# Substitutions in a minibinder against a Myroides MepB family protein

The binder covers a patch of strands and loops on the target, a MepB family protein from Myroides. This surface mixes aromatic side chains with lysines, arginines and glutamates, and the 94-residue binder lays two helices across it.

Target sequence: MQIYLNHLQANVSISNPMTPLTELSPIHEKNEYNAHTFKIGEKKVIYRQAKITPKKIGLFVAIWKRNKQGITQPYQTDDAFDFMMISVQTDKCNGYFLFPKEVLGSLGIISTNNKEGKRGMRVYPTLETDMNKQALKTYHSQISFFHVVK

Starting binder: PTIDQIKMFYNSIVKQYEKLLRDIKKYKASGGDLDDDDDVDDTFGVIDDEMNAYEEDLKEFKKTPDYKKYKKEFDMYLNKYKELKKKYKKLRSQ

Here is the predicted structure of the unmutated complex.
């Protein structure tokens, strides 16, 4: 996790090395995704590490929250966050997606007024030769938000 | 968690399990389209995560004073969950 937080703080345009990373807080019930929230300056970030799924291209990540009644639901446009950060580590690549909330809304990942978002999603950090039409479309919709970490 | 939350979380998992059954039926009707297979796998992932969270909620409820007060209700939902998990694991192995 720390390598992705360091890279975000030093290298991404929403911050600079002097911008503080604060309020780093784990979400214990999603420990297998190393789930956290944090702030970088005044920006609130939802952090997950995506899981490798050996039988299927791409990586899976849980992106649900609990509402006030404790029931699982997708994140919503009126939730208090600015970015969703999804780290990936595979044999071929190491990095993270940084999705602005507006982009998550336009991709149907978070709930909007007319459409329910997703409780889980697949991310594609690399182009693979055996991708189906939907996986390829999803890859192209995501890849411009990907940051390579060495 | 409260006893009402234990009931509501179980019902949420049931809804996701019912969605899984619909996704599988849709996949078979399409002749095994890879896009429909992606929907099925994503739903499996969601259920795995919700079941793990629910199992932690069950453990934490047992530690509360409400466990003694609502023992019959809790044990009924624990048994319902165990039956659902058996059905899910059988389906997941196919």
């Amino acid at each position: 996790m720390q390598i992705y937080l360091n890279h975000l703080q030093a290298n991404v345009s929403i911050s600079n090395p002097m911008t503080p990373l604060t309020e780093l807080s784990p979400i214990h019930e999603k420990n297998e995704y190393n789930a956290h929230t944090f702030k970088i300056g005044e920006k609130k970030v939802i952090y997950r590490q995506a899981k490798i799924t050996p039988k299927k291209i791409g990586l899976f990540v849980a992106i649900w929250k609990r509402n006030k009644q404790g029931i699982t639901q997708p994140y919503q446009t009126d939730d208090a966050f600015d970015f969703m950060m999804i780290s990936v580590q595979t044999d071929k690549c190491n990095g993270y997606f940084l999705f602005p909330k507006e982009v998550l809304g336009s991709l149907g990942i978070i709930s909007t007024n007319n459409k329910e978002g997703k409780r889980g999603m697949r991310v594609y950090p690399t182009l693979e030769t055996d991708m189906n039409k939907q996986a390829l479309k999803t890859y192209h919709s995501q890849i411009s938000f990907f940051h390579v970490v060495k | 968690p409260t006893i009402d939350q234990i009931k509501m979380f179980y019902n949420s998992i049931v809804k996701q399990y019912e969605k899984l059954l619909r996704d599988i039926k849709k996949y078979k009707a399409s002749g095994g389209d890879l896009d429909d297979d992606d929907d099925v796998d994503d739903t499996f992932g969601v259920i795995d995560d919700e079941m793990n969270a629910y199992e932690e909620d069950l453990k934490e409820f047992k530690k509360t004073p409400d466990y003694k007060k609502y023992k019959k209700e809790f044990d009924m939902y624990l048994n319902k969950y165990k039956e659902l998990k058996k059905k899910y694991k059988k389906l997941r192995s196919q």

All structures and binding effects here are computed estimates that await experimental confirmation. Each substitution is made in the current lead, the best binder so far, and judged against it.

## Trial 1: Asp42 to Tyr

On helix 2, Asp42 rests against target Phe60 and forms a salt bridge with Arg122. The Tyr variant is predicted to bind worse. It has no reliable pose, so poor accommodation of the ring is only a guess.

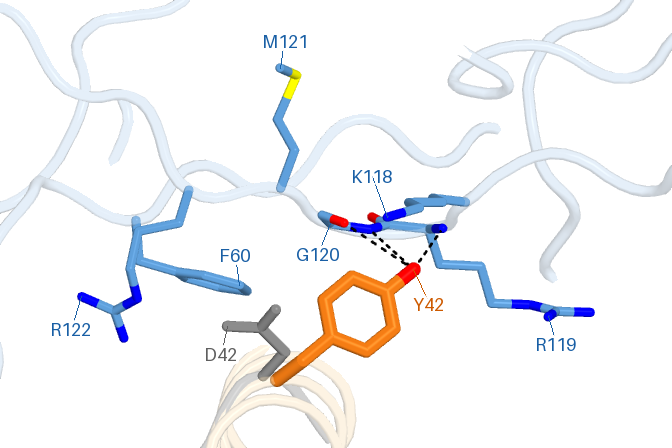
Asp42 to Tyr near target Phe60 and Arg122, with the old side chain gray, the new one orange and target residues blue. These views use one predicted model apiece and draw its polar contacts as dashes; the text follows the consensus of the predictions, so the two can differ.

## Trial 2: Asp49 to Lys

Further along helix 2, Asp49 touches target Tyr33 and Trp64, hydrogen-bonds to the former, and sits near the like-charged Glu32. With Lys, the binder is expected to bind less avidly. Its placement is too uncertain to interpret, though the long side chain may cost more than charge complementarity returns.

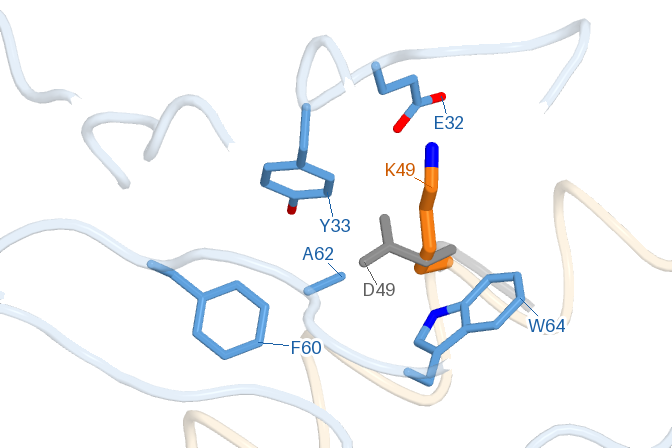
Asp49 to Lys, with target Glu32, Tyr33 and Trp64.

## Trial 3: Glu50 to Trp

Glu50 on helix 2 lies against target Trp64, hydrogen-bonds to Thr72 and pairs with Arg119. With Trp, predicted binding holds steady. The indole touches all three, while the pose shifts and binder Ser12 and Leu34 lose hydrogen bonds. Added packing may offset the polar losses.

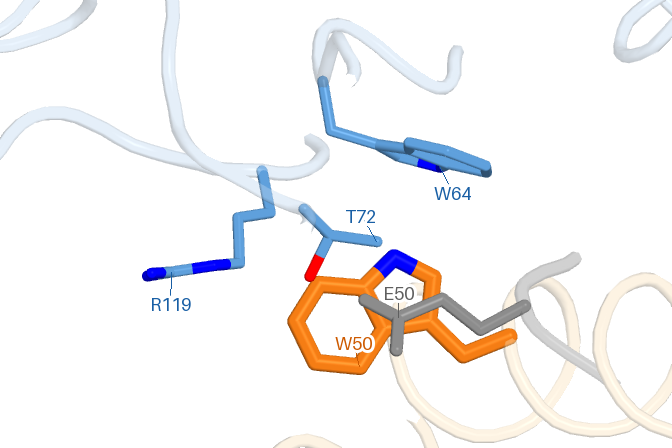
Glu50 to Trp, with target Trp64, Thr72 and Arg119.

## Trial 4: Phe9 to Thr

On helix 1, Phe9 covers target Arg66, Gly70 and Ile71. Carrying Thr, the design is computed to bind no differently from the current lead. A hydrogen bond to Arg66 replaces the ring's packing and perhaps compensates for it.

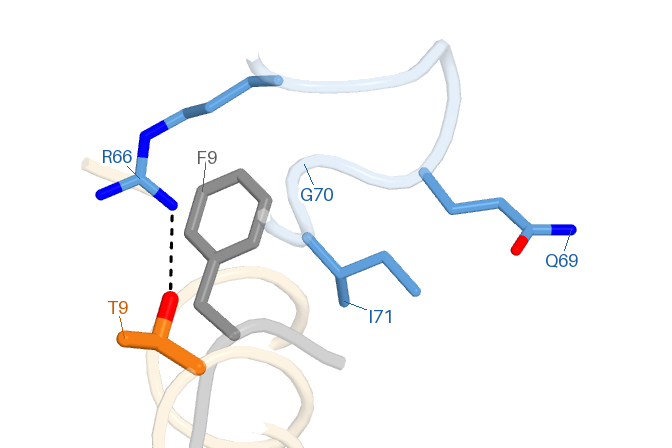
Phe9 to Thr, with target Arg66, Gly70 and Ile71.

## Trial 5: Asp35 to Tyr

Early in helix 2, Asp35 hydrogen-bonds to target Asn132 and the backbone of Gln134. The modelled consequence of Tyr is preserved binding. The ring only grazes Gln134, and binder Leu34 lets go of Asn132, suggesting that these contacts contribute little.

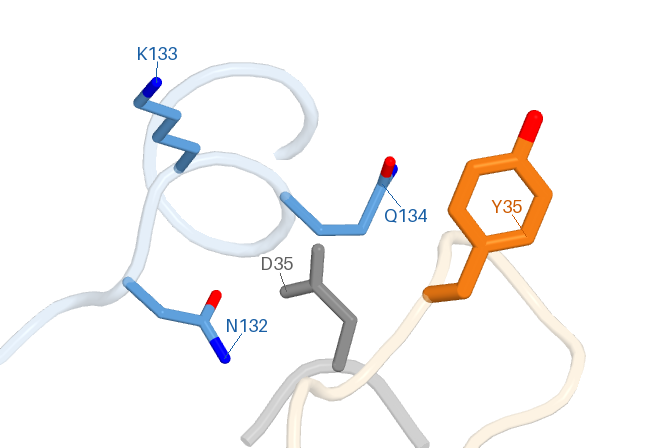
Asp35 to Tyr, with target Asn132 and Gln134.

## Trial 6: Asp35 to Glu

This substitution lengthens the acid that meets target Asn132 and Gln134. The complex is predicted to be as tight as the current lead's. Glu leans on Gln134 but makes neither hydrogen bond, so both again look dispensable.

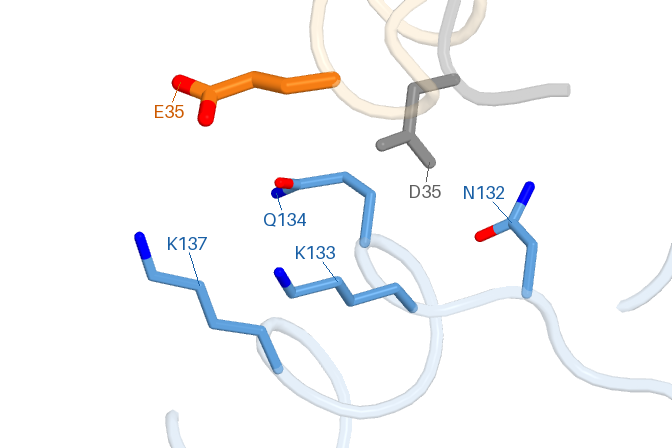
Asp35 to Glu, with target Asn132, Gln134 and Lys137.

## Trial 7: Asp42 to Ile

A branched hydrocarbon replaces the carboxylate beside target Phe60 and Arg122. The Ile variant is predicted to bind far better and becomes the current lead.

Ile42 settles against target Gly120, and the pose shifts. Binder Asp41 takes over the salt bridge to Arg122, and binder Ser12 gains a hydrogen bond to the backbone of target Thr72. Glycine leaves its backbone exposed, which probably suits a compact nonpolar group better than a bulky tyrosine or an acid that is costly to strip of water.

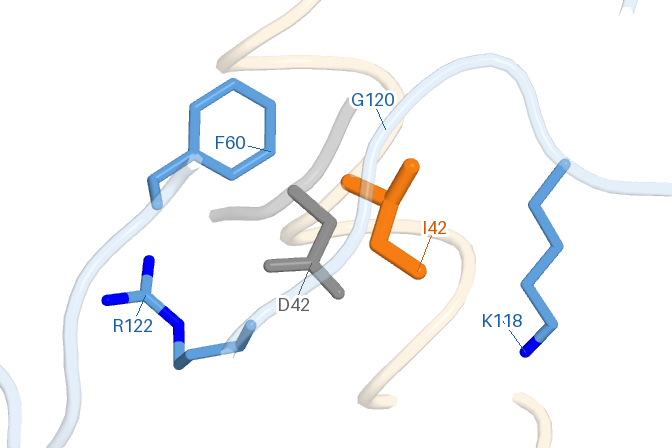
Asp42 to Ile, with target Phe60, Gly120 and Arg122.

## Trial 8: Met8 to Asn

In the current lead, Met8 on helix 1 rests on target Gln69. With Asn, the binder is expected to bind more avidly, and the substitution is carried forward.

Asn8 hydrogen-bonds to the Gln69 backbone and touches target Ile71. The pose moves again, bringing binder Gln5 to the backbone of target Lys68 and binder Phe9 onto target Trp64. The short amide seems to let helix 1 satisfy backbone polar groups that methionine cannot.

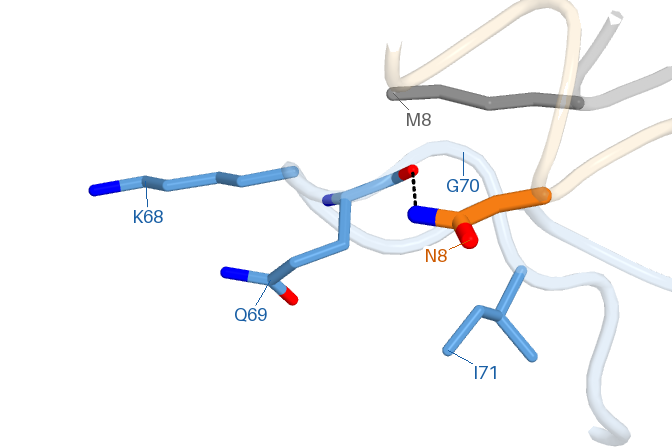
Met8 to Asn, with target Lys68, Gln69 and Ile71.

## Trial 9: Gly45 to Met

Gly45 on helix 2 scarcely reaches target Phe60. With Met, computed binding is essentially unchanged. The new side chain does lie against Phe60, but binder Asp49 and Asn52 lose hydrogen bonds to target Trp64 and Glu32, which may cancel the gain.

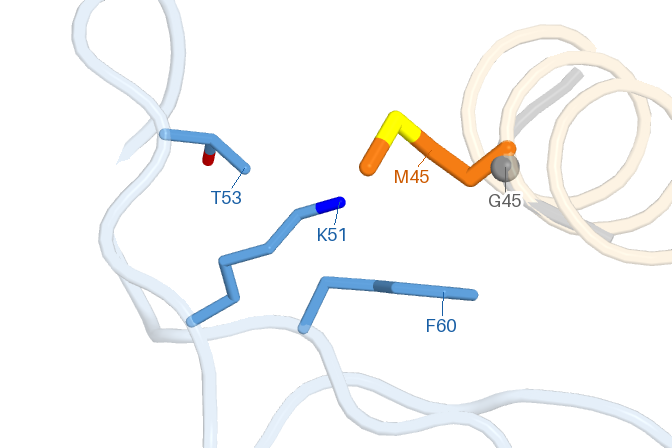
Gly45 to Met, with target Lys51, Thr53 and Phe60.

## Trial 10: Asp49 to Phe

Asp49, still near target Glu32, now sits among Tyr33, Ala62 and Trp64 and hydrogen-bonds to the tryptophan. Carrying Phe, the design is predicted to be a far weaker binder. The ring touches those three and target Asn31 but gives up the hydrogen bond. Like lysine, it is probably too large here.

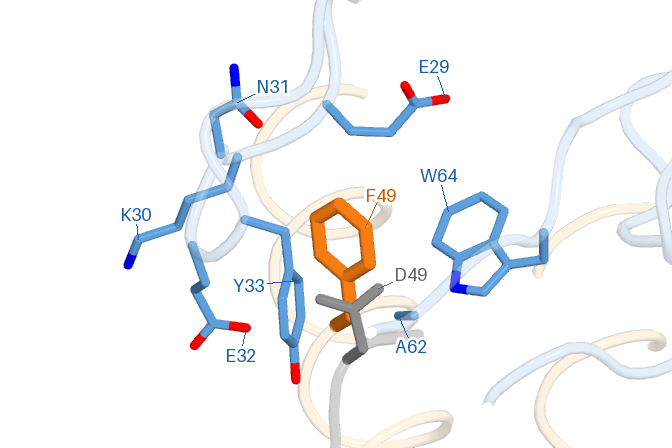
Asp49 to Phe, with target Asn31, Tyr33, Ala62 and Trp64.

## Trial 11: Asp49 to Ser

The same aspartate, bonded to target Trp64 and close to Glu32, gives way to a small alcohol. The predicted consequence is strengthened binding, making this the current lead.

Ser49 keeps the Trp64 hydrogen bond and the contact with target Tyr33, while binder Asn52 and Ala53 close onto target Glu32 and Glu29. Serine likely relieves the charge repulsion without the bulk of lysine or phenylalanine.

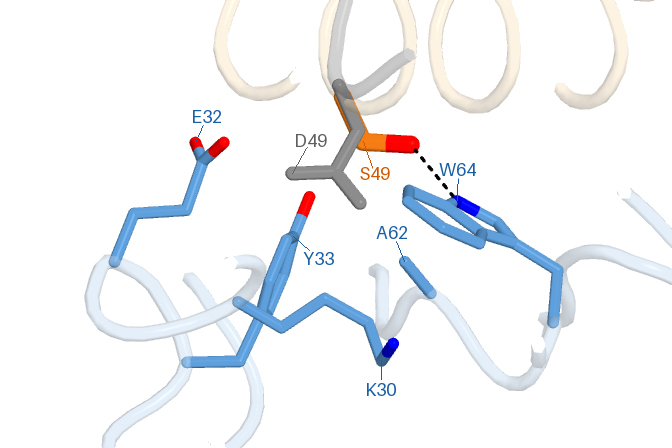
Asp49 to Ser, with target Glu32, Tyr33 and Trp64.

## Trial 12: Asp35 to Lys

Asp35 now only brushes target Asn132 and Gln134. The Lys complex is modelled to be as tight as the current lead's. Lysine finds no lasting partner, which may be why reversing the charge matters so little.

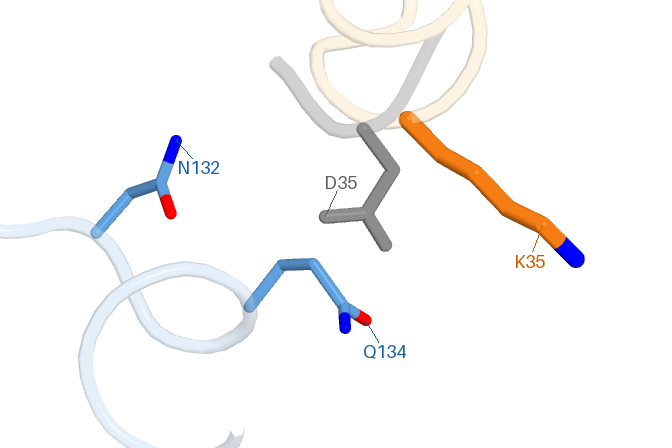
Asp35 to Lys, with target Asn132 and Gln134.

## Trial 13: Gln5 to Thr

Gln5 on helix 1 hydrogen-bonds to the backbone of target Lys68 and lies over Gly70. The Thr variant is predicted to bind about equally well. It retains only the Gly70 contact, so that hydrogen bond appears to add little alone.

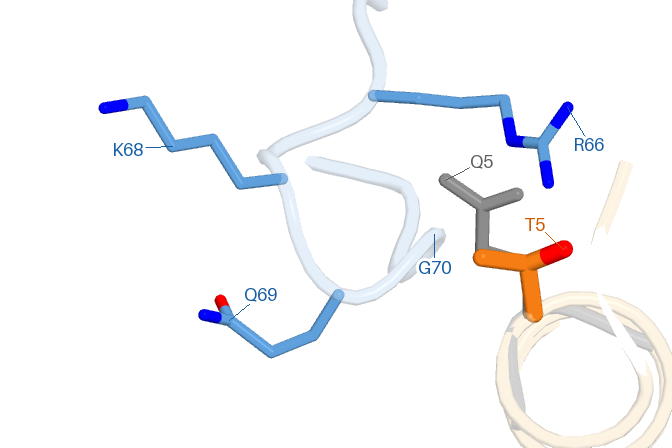
Gln5 to Thr, with target Lys68 and Gly70.

## Trial 14: Asp35 to Pro

Proline replaces the aspartate skimming target Asn132 and Gln134. The binder is expected to bind just as before. Pro35 makes glancing contact with Gln134 and is probably tolerated because a helix's first turn can spare a backbone NH.

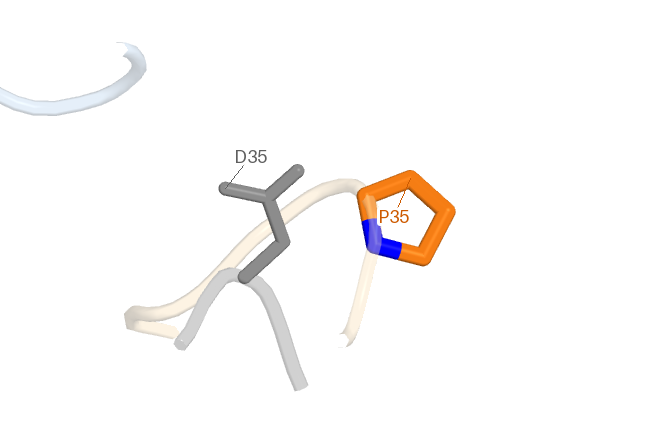
Asp35 to Pro, with the old binder superimposed on the new pose and no target residue near enough to draw.

## Trial 15: Asp35 to Val

Asp35, at the fringe of target Asn132 and Gln134, becomes nonpolar and branched. With Val, predicted binding holds level. Valine has no stable contact with the target, so it presumably buries little there.

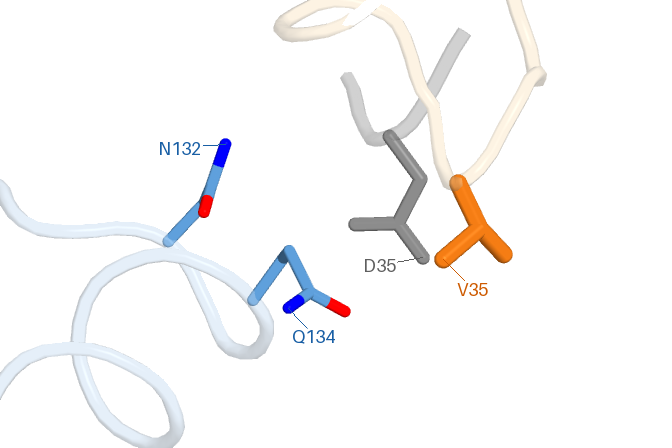
Asp35 to Val, with target Asn132 and Gln134.

## Trial 16: Asn52 to His

Asn52 on helix 2 touches and hydrogen-bonds to target Glu32. Carrying His, the binder is computed to match the current lead. The imidazole keeps both interactions, so either donor seems to serve.

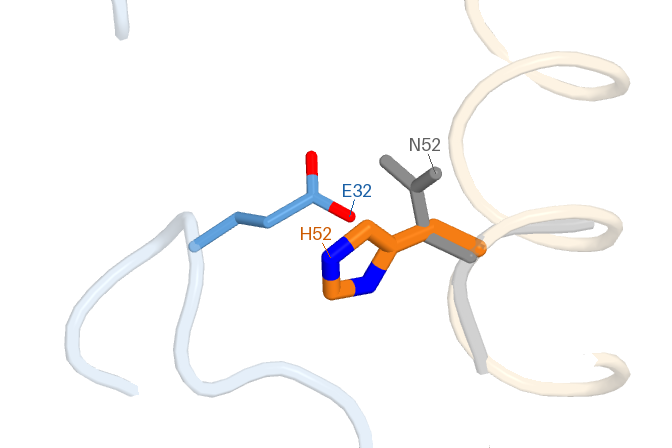
Asn52 to His, with target Glu32.

## Trial 17: Asp4 to Ser

Near the start of helix 1, Asp4 hardly meets target Gln69. The expected consequence of Ser is preserved binding. Its contact is just as faint, probably too peripheral to matter.

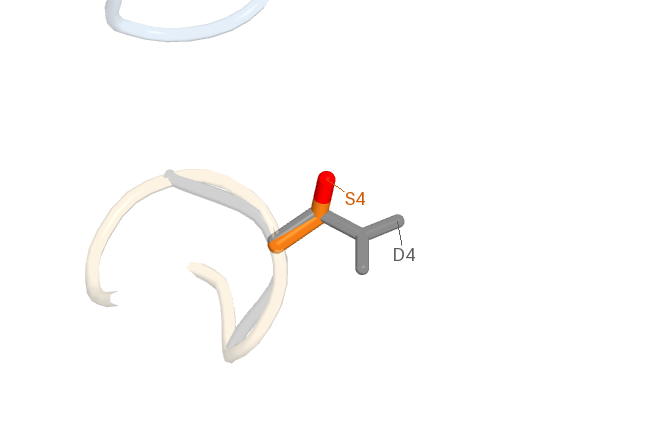
Asp4 to Ser, with no target residue near enough to draw.

## The best design and what the target favors

The best design carries Asp42 to Ile, Met8 to Asn and Asp49 to Ser. It is predicted to bind far better than the start, with a confidently modelled interface.

Final binder: PTIDQIKNFYNSIVKQYEKLLRDIKKYKASGGDLDDDDDVDITFGVIDSEMNAYEEDLKEFKKTPDYKKYKKEFDMYLNKYKELKKKYKKLRSQ

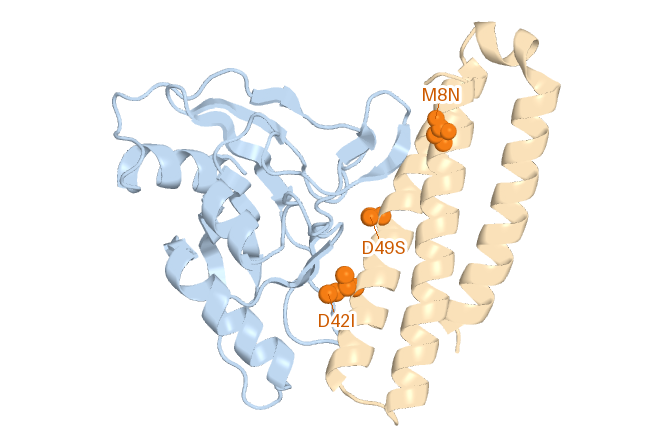
The final complex, with the target pale blue, the binder pale orange and the substituted side chains as orange spheres.

The predictions favor a compact hydrophobic side chain at binder position 42, against target Gly120. At position 49 they favor a small, neutral hydrogen-bonding residue beside target Tyr33 and Trp64, and at position 8 a short amide that reaches the backbone of target Gln69.

Around these, binder Asp37, Asp38, Asp41 and Asp57 pair with target Lys56, Arg122 and Arg66, although no trial tests those acids. Binder Phe9 and Glu50 both lie against target Trp64 and Thr72. Binder positions 4, 5, 9, 35, 45, 50 and 52 accept the substitutions tried without predicted gain, so extra contact alone is a poor guide.

The predictions argue against tyrosine or aspartate at position 42, and against negative charge, a long lysine or especially a bulky phenylalanine at position 49.